Client: The target is the uncharacterized protein MTBMA_c00490 from Methanothermobacter marburgensis: MEVFDMKSFLGDEVIVRQSSGYSCGPAALATVLRNLGVHCSEAELAELAGTDESGTTMYGLILAATSKGVSARGVRMEISDLRRNHIAFVRYGDTAHYTVVLSVDDRNITLADPAMGRIRIRRDIFSKIFTGNVLVVEREED

The starting antibody Fv is: VH: QVQLQESGPGLVKPSQTLSLTCSFSGFSLSTSAYGVGWIRQPSGKGLEWLAHIYWDDDKKYNPSLKSRLTISKDTSKNQVSLKITSVTAADTAVYFCARSLFFFNLFDSWGQGTLVTVSS VL: DIQMTQSTSSLSASVGDRVTITCRASQSIDFWLNWYQQKPGKAVKLLIYWADVLESGVPSRFSGSGSGTDYTLTISSLQQEDFATYFCQQSLSSPPTFGQGTKLEIK

Predicted complex (target, then binder):
Amino acid sequence: MEVFDMKSFLGDEVIVRQSSGYSCGPAALATVLRNLGVHCSEAELAELAGTDESGTTMYGLILAATSKGVSARGVRMEISDLRRNHIAFVRYGDTAHYTVVLSVDDRNITLADPAMGRIRIRRDIFSKIFTGNVLVVEREED
Amino acid sequence: QVQLQESGPGLVKPSQTLSLTCSFSGFSLSTSAYGVGWIRQPSGKGLEWLAHIYWDDDKKYNPSLKSRLTISKDTSKNQVSLKITSVTAADTAVYFCARSLFFFNLFDSWGQGTLVTVSS
Amino acid sequence: DIQMTQSTSSLSASVGDRVTITCRASQSIDFWLNWYQQKPGKAVKLLIYWADVLESGVPSRFSGSGSGTDYTLTISSLQQEDFATYFCQQSLSSPPTFGQGTKLEIK
């Protein structure tokens, strides 16, 4: 499998890396929250989201995000609807995974992936693993 | 450039412990969510997955062999080791190590293999 | 465990032939199926992953197809360097399991 690291493409954003095989949800949420100016650790978010050895439910991530003062909702999307900071739910064989969208162009998707870091993947390959389920996290207005 | 190379004893007596080392370059188990696995091939037979270790020290073993296998890593040396206890003639095989991309069970780079013969 | 079966252990063909190698899983594996090429004394080479995605640097004469339990590897015009043993492998679940291999020989 060919995966590219494009650190300079989107600037110097920080990617929160997962600390275990089941903590990708909290790590992805931490990355997005940091991009929204809300700093919290993967460990704090894992506790708030109810993360365990089975992973993290999208509902759990919504609760964790709400606890940090941001709004969150699950949405179904096509790849063409994906935007920066969307958390995409993907499947790798029998294993579910959360990954952060950085950009989408005609041929490729760039991800801030909790397991692999910044990667660039072809749209046709991503379409094989993308479930259509997305967690949208937005900063609430004052 | 990703490269992996196996080293082992060549010849082992029955009932002894077989020790194998995979030395690799071009990637690190400390900087990316890669894993390294061991696969073996008895003469004239197919491939059998043995064990796998990931960057976070998560370990997976073939259930049929689990009681005899121990996998470990030395991240600073870019090495992964496999031990197989109580070997028999059935353990005679070419042993490969291979890189995988976290939990895809996809082996995208392999070593050339090392032959181990269990002789009695 | 998911059993992978390659019913043909050996296949004879000539340069220029179209060759098809088959693989069957004991249960549906969706598209989580990889193909590998093995030559004696050489590192095993990944050819195709996820049923039909060609690995970088693999010639376009190689292709994969299939779904559910039945998968094929096709070489559209066989070349001298393609004589090797080919293995399928499921990547749906642990443990990863391989087919027995199909040896492709010169006729």

Where do they meet?

Consultant: The heavy loops reach target G21, A115, M1 and the region from Y92 to H97. The light loops cover target R91 to D94 and a helix bearing I125, K128 and I129. I label antibody residues heavy or light, numbered sequentially along each chain; unlabelled residues are the target's. All structures and binding effects here are computed, not measured.

Client: Is heavy S32->Y / heavy L106->V / light W32->L an improvement over the start?

Consultant: No, it's predicted to be on par, so the start remains the current lead. Heavy Y32 reaches V3, F4 and D5, where serine only grazed R17 and A115, and heavy V106 brushes Y92. Light L32 keeps Y92 but gives up the tryptophan's contacts with R91, G93 and I129. The pose shifts, and gains may offset losses.

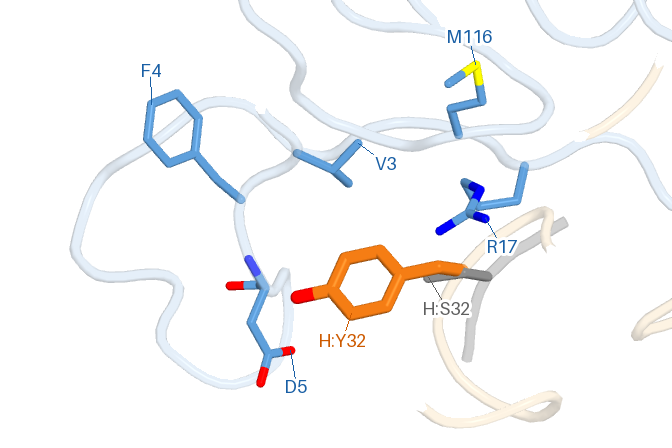
Heavy S32->Y beside target V3, F4 and D5, with the old side chain gray, the new one orange and the target blue. In every panel, a dashed line is a polar contact in that particular model; the discussion ignores those that don't recur across predictions.

Client: Would you classify light W32->Y as affinity-enhancing, affinity-reducing or neutral?

Consultant: Neutral in the predictions, so it isn't kept. Tyrosine still lies against Y92 and G93, losing I129 but hydrogen-bonding to the backbone of R91 and G93. Those bonds may compensate for the smaller ring.

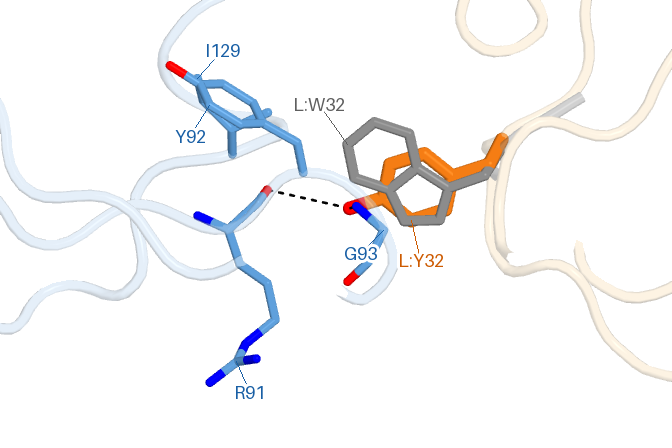
Light W32->Y with target R91, Y92, G93 and I129.

Client: How does heavy W55->F / heavy F103->M change affinity?

Consultant: It's predicted to raise it, and this becomes the current lead. Heavy F55 rests on S19 and S20, whereas tryptophan only skimmed Q18, suggesting that a smaller ring fits this loop better. Flexible heavy M103 keeps the phenylalanine's contacts with Y92, T95 and H97. This step alone can't divide the credit.

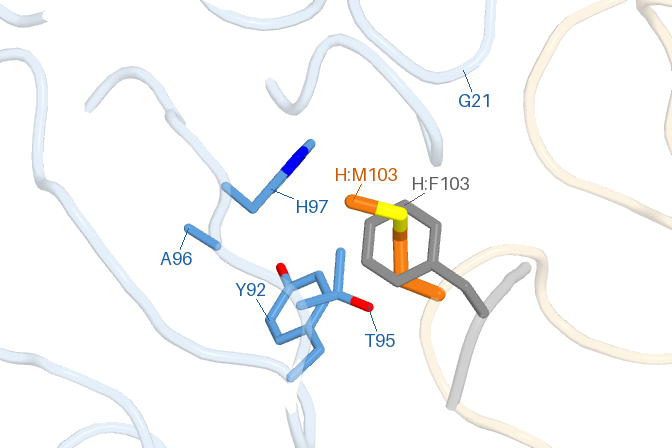
Heavy F103->M with target Y92, T95 and H97.

Client: Does light W32->E sacrifice binding strength?

Consultant: Yes, predicted strength is sacrificed, so tryptophan stays. Glutamate touches Y92 and bonds to the G93 backbone, but loses I129, while light L92 loses its backbone bond to D94. A charged group is probably a poor substitute for a broad ring on this partly hydrophobic surface.

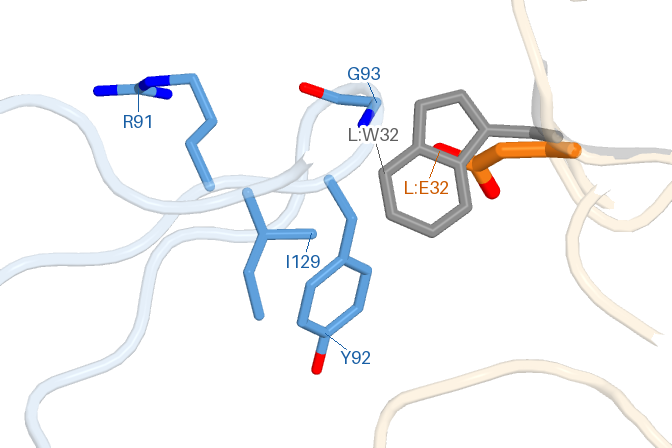
Light W32->E with target Y92, G93 and I129.

Client: Is heavy F55->W an improvement over the current lead?

Consultant: No, it's a predicted step backward, and phenylalanine stays. The restored tryptophan leaves S19 and S20 for a glancing contact with Q18, and heavy S32 loses hydrogen bonds to R17, P114 and A115. Since heavy M103 is unchanged, this isolates a benefit from heavy F55.

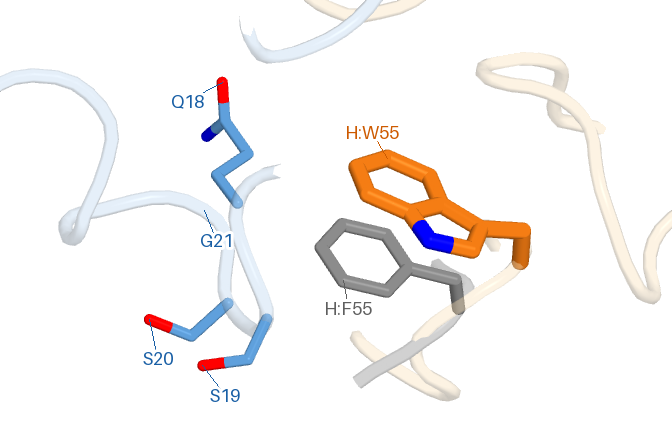
Heavy F55->W with target Q18, S19 and S20.

Client: How would you classify light S91->Q?

Consultant: As neutral for predicted affinity, so it's set aside. Both side chains merely graze G93, so glutamine's extra reach finds no new partner. The pose shifts, with heavy Y34 gaining M116 and heavy S32 losing hydrogen bonds.

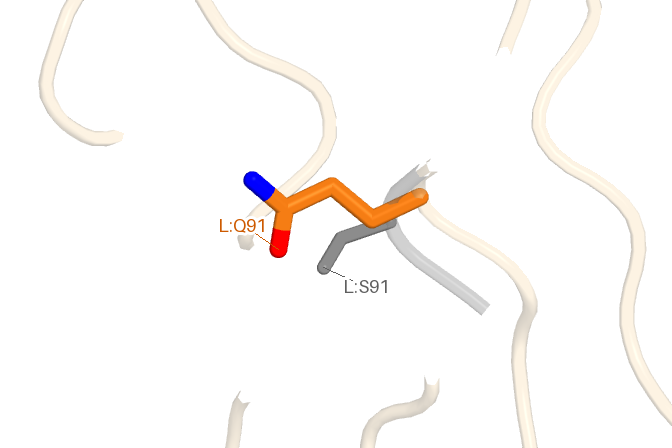
Light S91->Q, with no target residue near enough to draw.

Client: What does heavy S32->A / heavy F102->H / light P96->W do to affinity?

Consultant: It's expected to raise it, and all three enter the current lead. Heavy A32 gives up serine's hydrogen bonds to R17, P114 and A115 and nestles against Q18 and A115. Heavy H102 trades phenylalanine's G21 contact for A115 and a hydrogen bond to H97, something its ring nitrogens allow. Light position 96 has no stable target contact before or after. No single change can claim the gain.

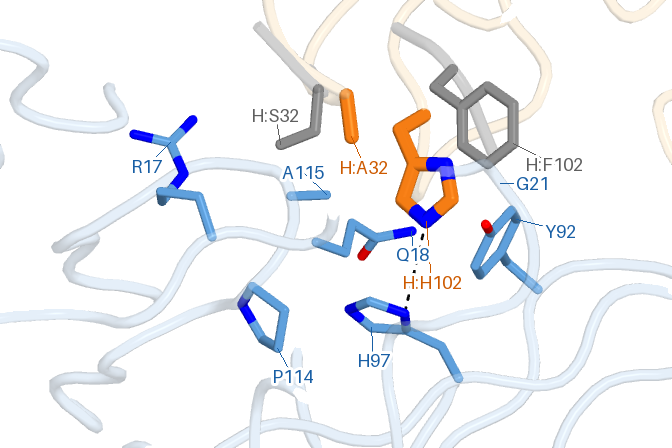
Heavy S32->A / heavy F102->H with target Q18, H97 and A115.

Client: Does heavy H102->V / light L54->M cost binding strength?

Consultant: Yes, modelled strength falls, and neither is kept. Heavy V102 loses both H97 and A115, while light position 54 stays off the target. Short, branched valine may be unable to span the gap, though the light change could also matter indirectly.

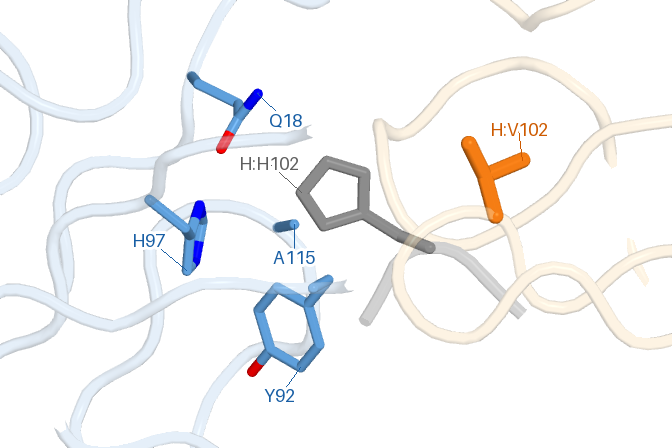
Heavy H102->V with target H97 and A115.

Client: Does heavy L101->E / heavy F104->L / light W32->F improve on the current lead?

Consultant: No, the prediction is probably a step backward, so the lead stands. Heavy E101 presses on M116, which leucine only brushed, putting a charge beside a hydrophobic side chain. Heavy L104 loses M1 and scarcely reaches Y92. Light F32 retains only Y92 from the tryptophan's patch. Any of these could contribute.

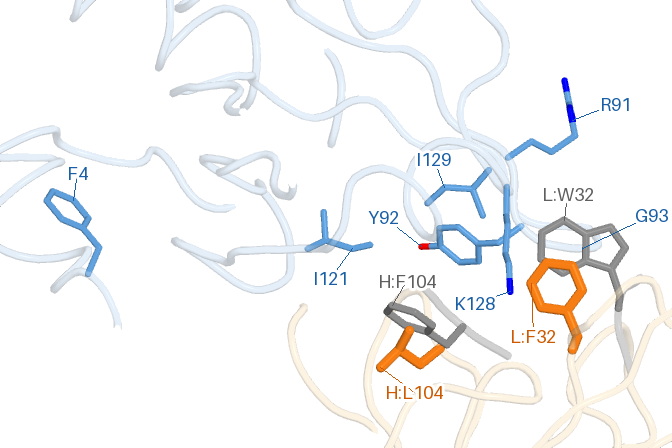
Light W32->F / heavy F104->L with target R91, Y92, G93 and I129.

Client: Is heavy A32->S affinity-enhancing, affinity-reducing or neutral?

Consultant: Neutral, as computed, and alanine stays. Serine gives up Q18 and recovers its hydrogen bonds to R17, P114 and A115, while the pose shifts and light D52 loses its salt bridge to K128. Either small residue serves, so alanine alone is unlikely to explain the earlier gain.

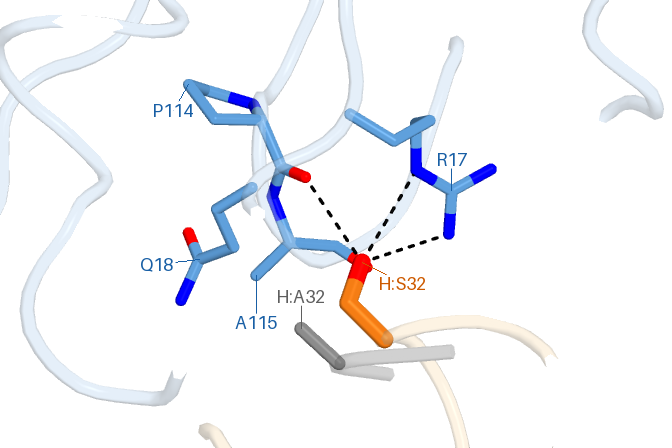
Heavy A32->S with target R17, Q18, P114 and A115.

Client: How does light W32->Y change affinity in the current lead?

Consultant: It probably leaves predicted affinity unchanged, so tryptophan remains. Tyrosine covers Y92 and G93 and bonds to the G93 backbone, but lets go of R91 and I129. As in the starting design, it's a workable alternative.

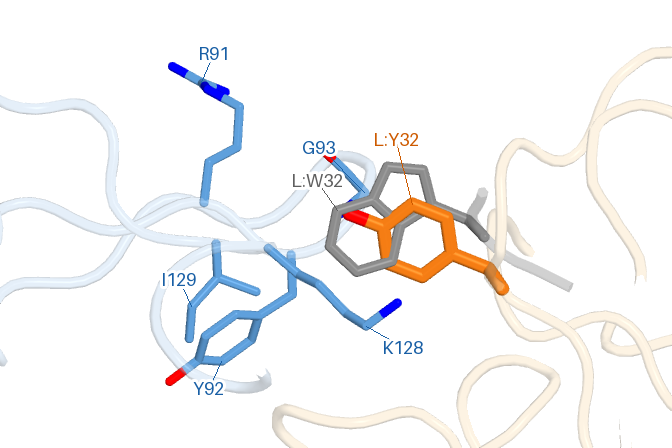
Light W32->Y with target R91, Y92, G93 and I129.

Client: Does light W32->F alone sacrifice strength?

Consultant: No, predicted strength is preserved, and the lead is unchanged. Phenylalanine also keeps Y92 and G93 while losing R91 and I129. It has no hydroxyl, which suggests that the aromatic face matters more here than a side-chain hydrogen bond.

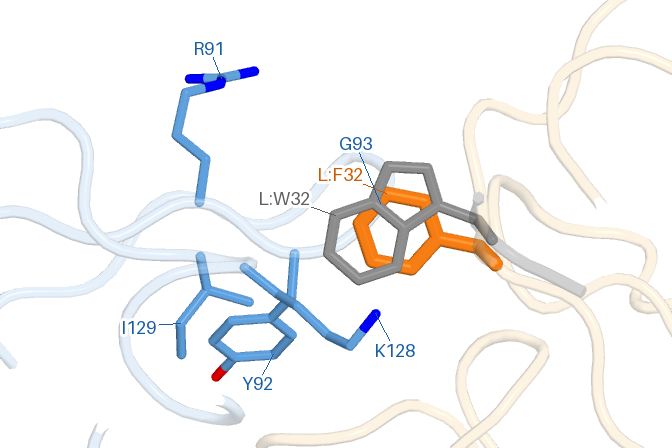
Light W32->F with target R91, Y92, G93 and I129.

Client: Is heavy G35->S / heavy F104->R / heavy L106->G an improvement?

Consultant: No, it's modelled as on par, and the set isn't adopted. Heavy R104 lies against M6, where phenylalanine met M1. Heavy positions 35 and 106 make no lasting target contact in either form. Elsewhere, heavy H102 picks up M116 as heavy A33 loses it.

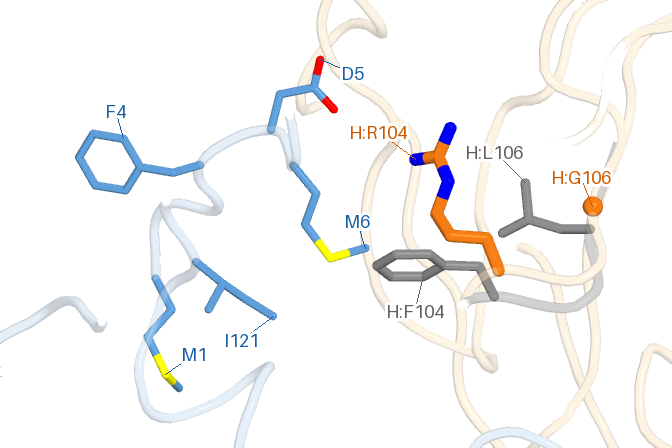
Heavy F104->R / heavy L106->G with target M1, F4 and M6.

Client: How do you classify heavy L101->I / heavy M103->F / light W32->Y?

Consultant: Neutral by prediction, so none carries forward. In a shifted pose, heavy I101 engages K7 and M116, where leucine made only faint contacts. Heavy F103 keeps H97 and exchanges Y92 for M6, V90 and I129. Light Y32 loses I129 but bonds to the R91 and G93 backbone. Heavy R99 also ends up near K7, and repulsion between these positive charges may offset the added packing.

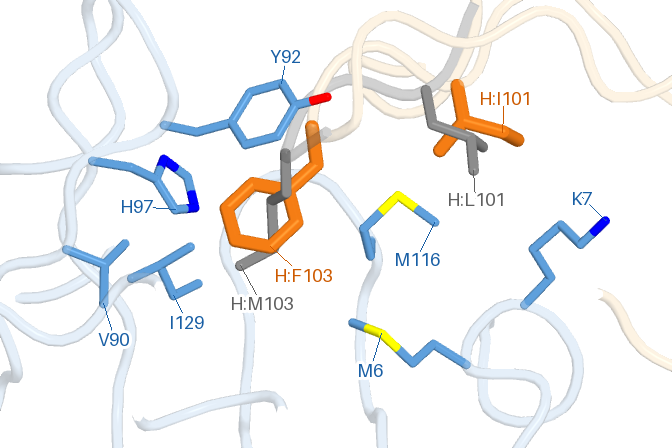
Heavy M103->F / heavy L101->I with target M6, K7, V90, H97 and M116.

Client: How does light Y49->A change affinity?

Consultant: It's predicted to lower it, so tyrosine stays. This framework residue only skims M1 and I125, yet with alanine, which reaches neither, the pose shifts. Heavy A33 loses its backbone bond to A115, and heavy D56 loses S20. The ring may support the docking geometry despite its sparse direct contact.

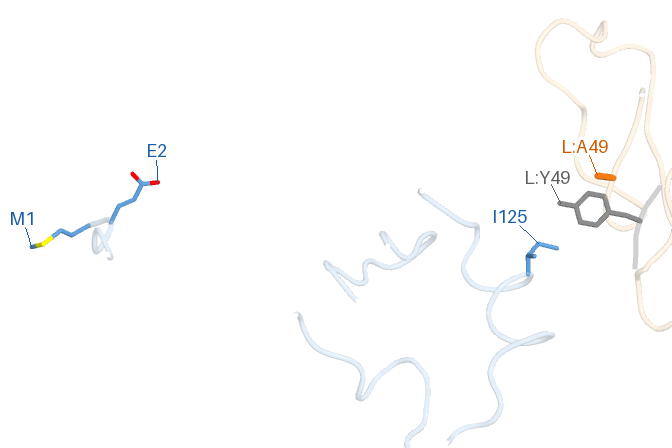
Light Y49->A with target M1, E2 and I125.

Client: Does heavy H102->M give up binding strength?

Consultant: No, computed strength holds, though histidine remains in the lead. Methionine loses the H97 hydrogen bond and lightly touches Q18, G21, A115 and M116 in a shifted pose. That bond therefore seems dispensable, and its loss alone is unlikely to explain the result with valine.

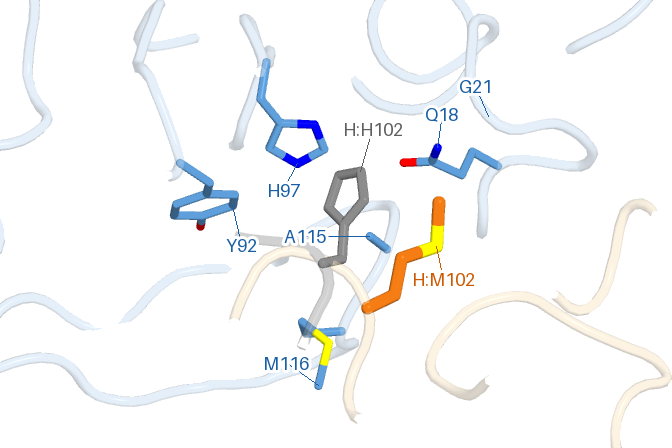
Heavy H102->M with target Q18, G21, H97, A115 and M116.

Client: Is heavy L101->V an improvement over the current lead?

Consultant: No, it's predicted to be a setback, and leucine stays. Valine makes firmer contact with M1 and M116, but heavy Y54 loses G21, heavy D56 loses S20 and light W32 loses I129. It may draw its own loop closer at the expense of the wider fit. Branching near the backbone isn't a sufficient explanation, since isoleucine was tolerated alongside other changes.

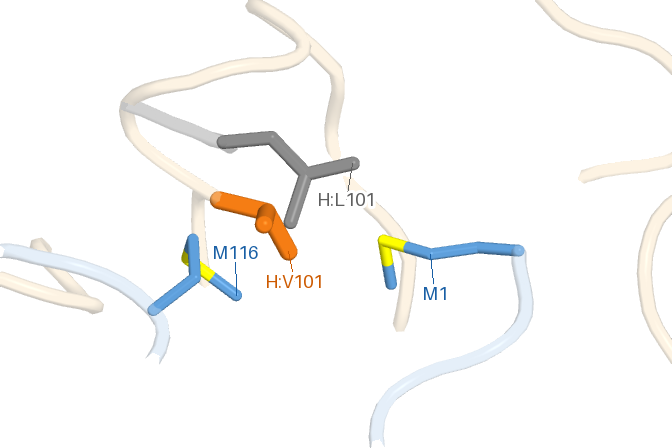
Heavy L101->V with target M1 and M116.

Client: Would you call heavy F104->R alone affinity-enhancing, affinity-reducing or neutral?

Consultant: Affinity-enhancing in the predictions, and it becomes the current lead. Arginine gives up phenylalanine's M1 contact without finding a stable partner, while heavy H102 gains M116. The contacts don't explain the gain well. The same change was neutral alongside heavy G35->S / heavy L106->G, so that pair apparently masked its benefit.

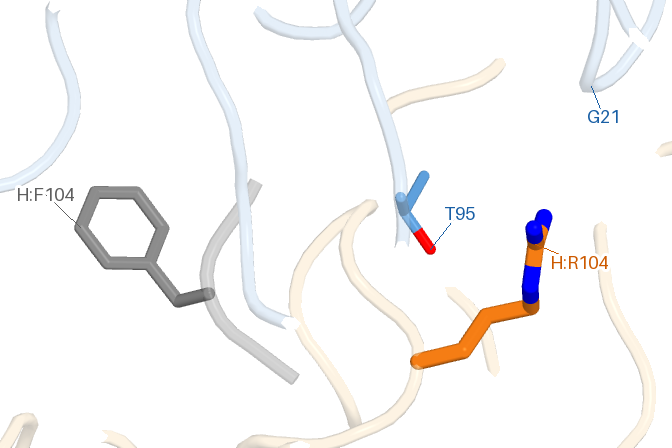
Heavy F104->R with target G21 and T95, the old binder overlaid on the new pose.

Client: Which design comes out best overall?

Consultant: That one, which is predicted to bind far better than the start and has a confidently modelled interface. It carries heavy S32->A / heavy W55->F / heavy F102->H / heavy F103->M / heavy F104->R / light P96->W.

Its sequence is: VH: QVQLQESGPGLVKPSQTLSLTCSFSGFSLSTAAYGVGWIRQPSGKGLEWLAHIYFDDDKKYNPSLKSRLTISKDTSKNQVSLKITSVTAADTAVYFCARSLHMRNLFDSWGQGTLVTVSS VL: DIQMTQSTSSLSASVGDRVTITCRASQSIDFWLNWYQQKPGKAVKLLIYWADVLESGVPSRFSGSGSGTDYTLTISSLQQEDFATYFCQQSLSSPWTFGQGTKLEIK

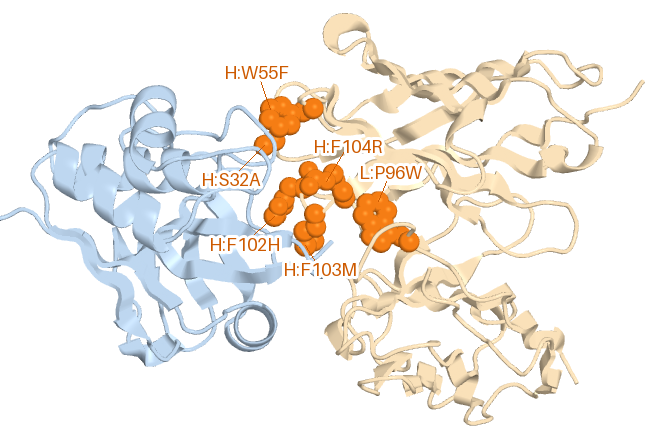
The whole final complex, with the target pale blue, the binder pale orange and side chains that differ from the start as orange spheres.

Client: So what does this target want from a binder?

Consultant: On the heavy side, the predictions favor phenylalanine over tryptophan at heavy 55, against S19 and S20, with heavy Y54 and heavy D56 holding G21. Near A115, they accept alanine or serine at heavy 32, next to the backbone bond from heavy A33. Heavy H102 spans Y92, H97, A115 and M116, though methionine does about as well there, and heavy M103 rests on Y92. Arginine is favored at heavy 104, for unclear reasons.

On the light side, they favor an aromatic ring at light 32 over Y92 and G93, while light L92 bonds to the D94 backbone. Hydrophobic light W50 and light V53, together with light F31, cover the helix at I125, K128 and I129. Light D52 adds a salt bridge to K128, although some variants lose it and stay level.

The predictions argue against glutamate at light 32, valine at heavy 101 and alanine at light 49, and less cleanly against valine at heavy 102. They favor keeping both chains seated, since a closer contact at one position can come with losses across the rest of the site.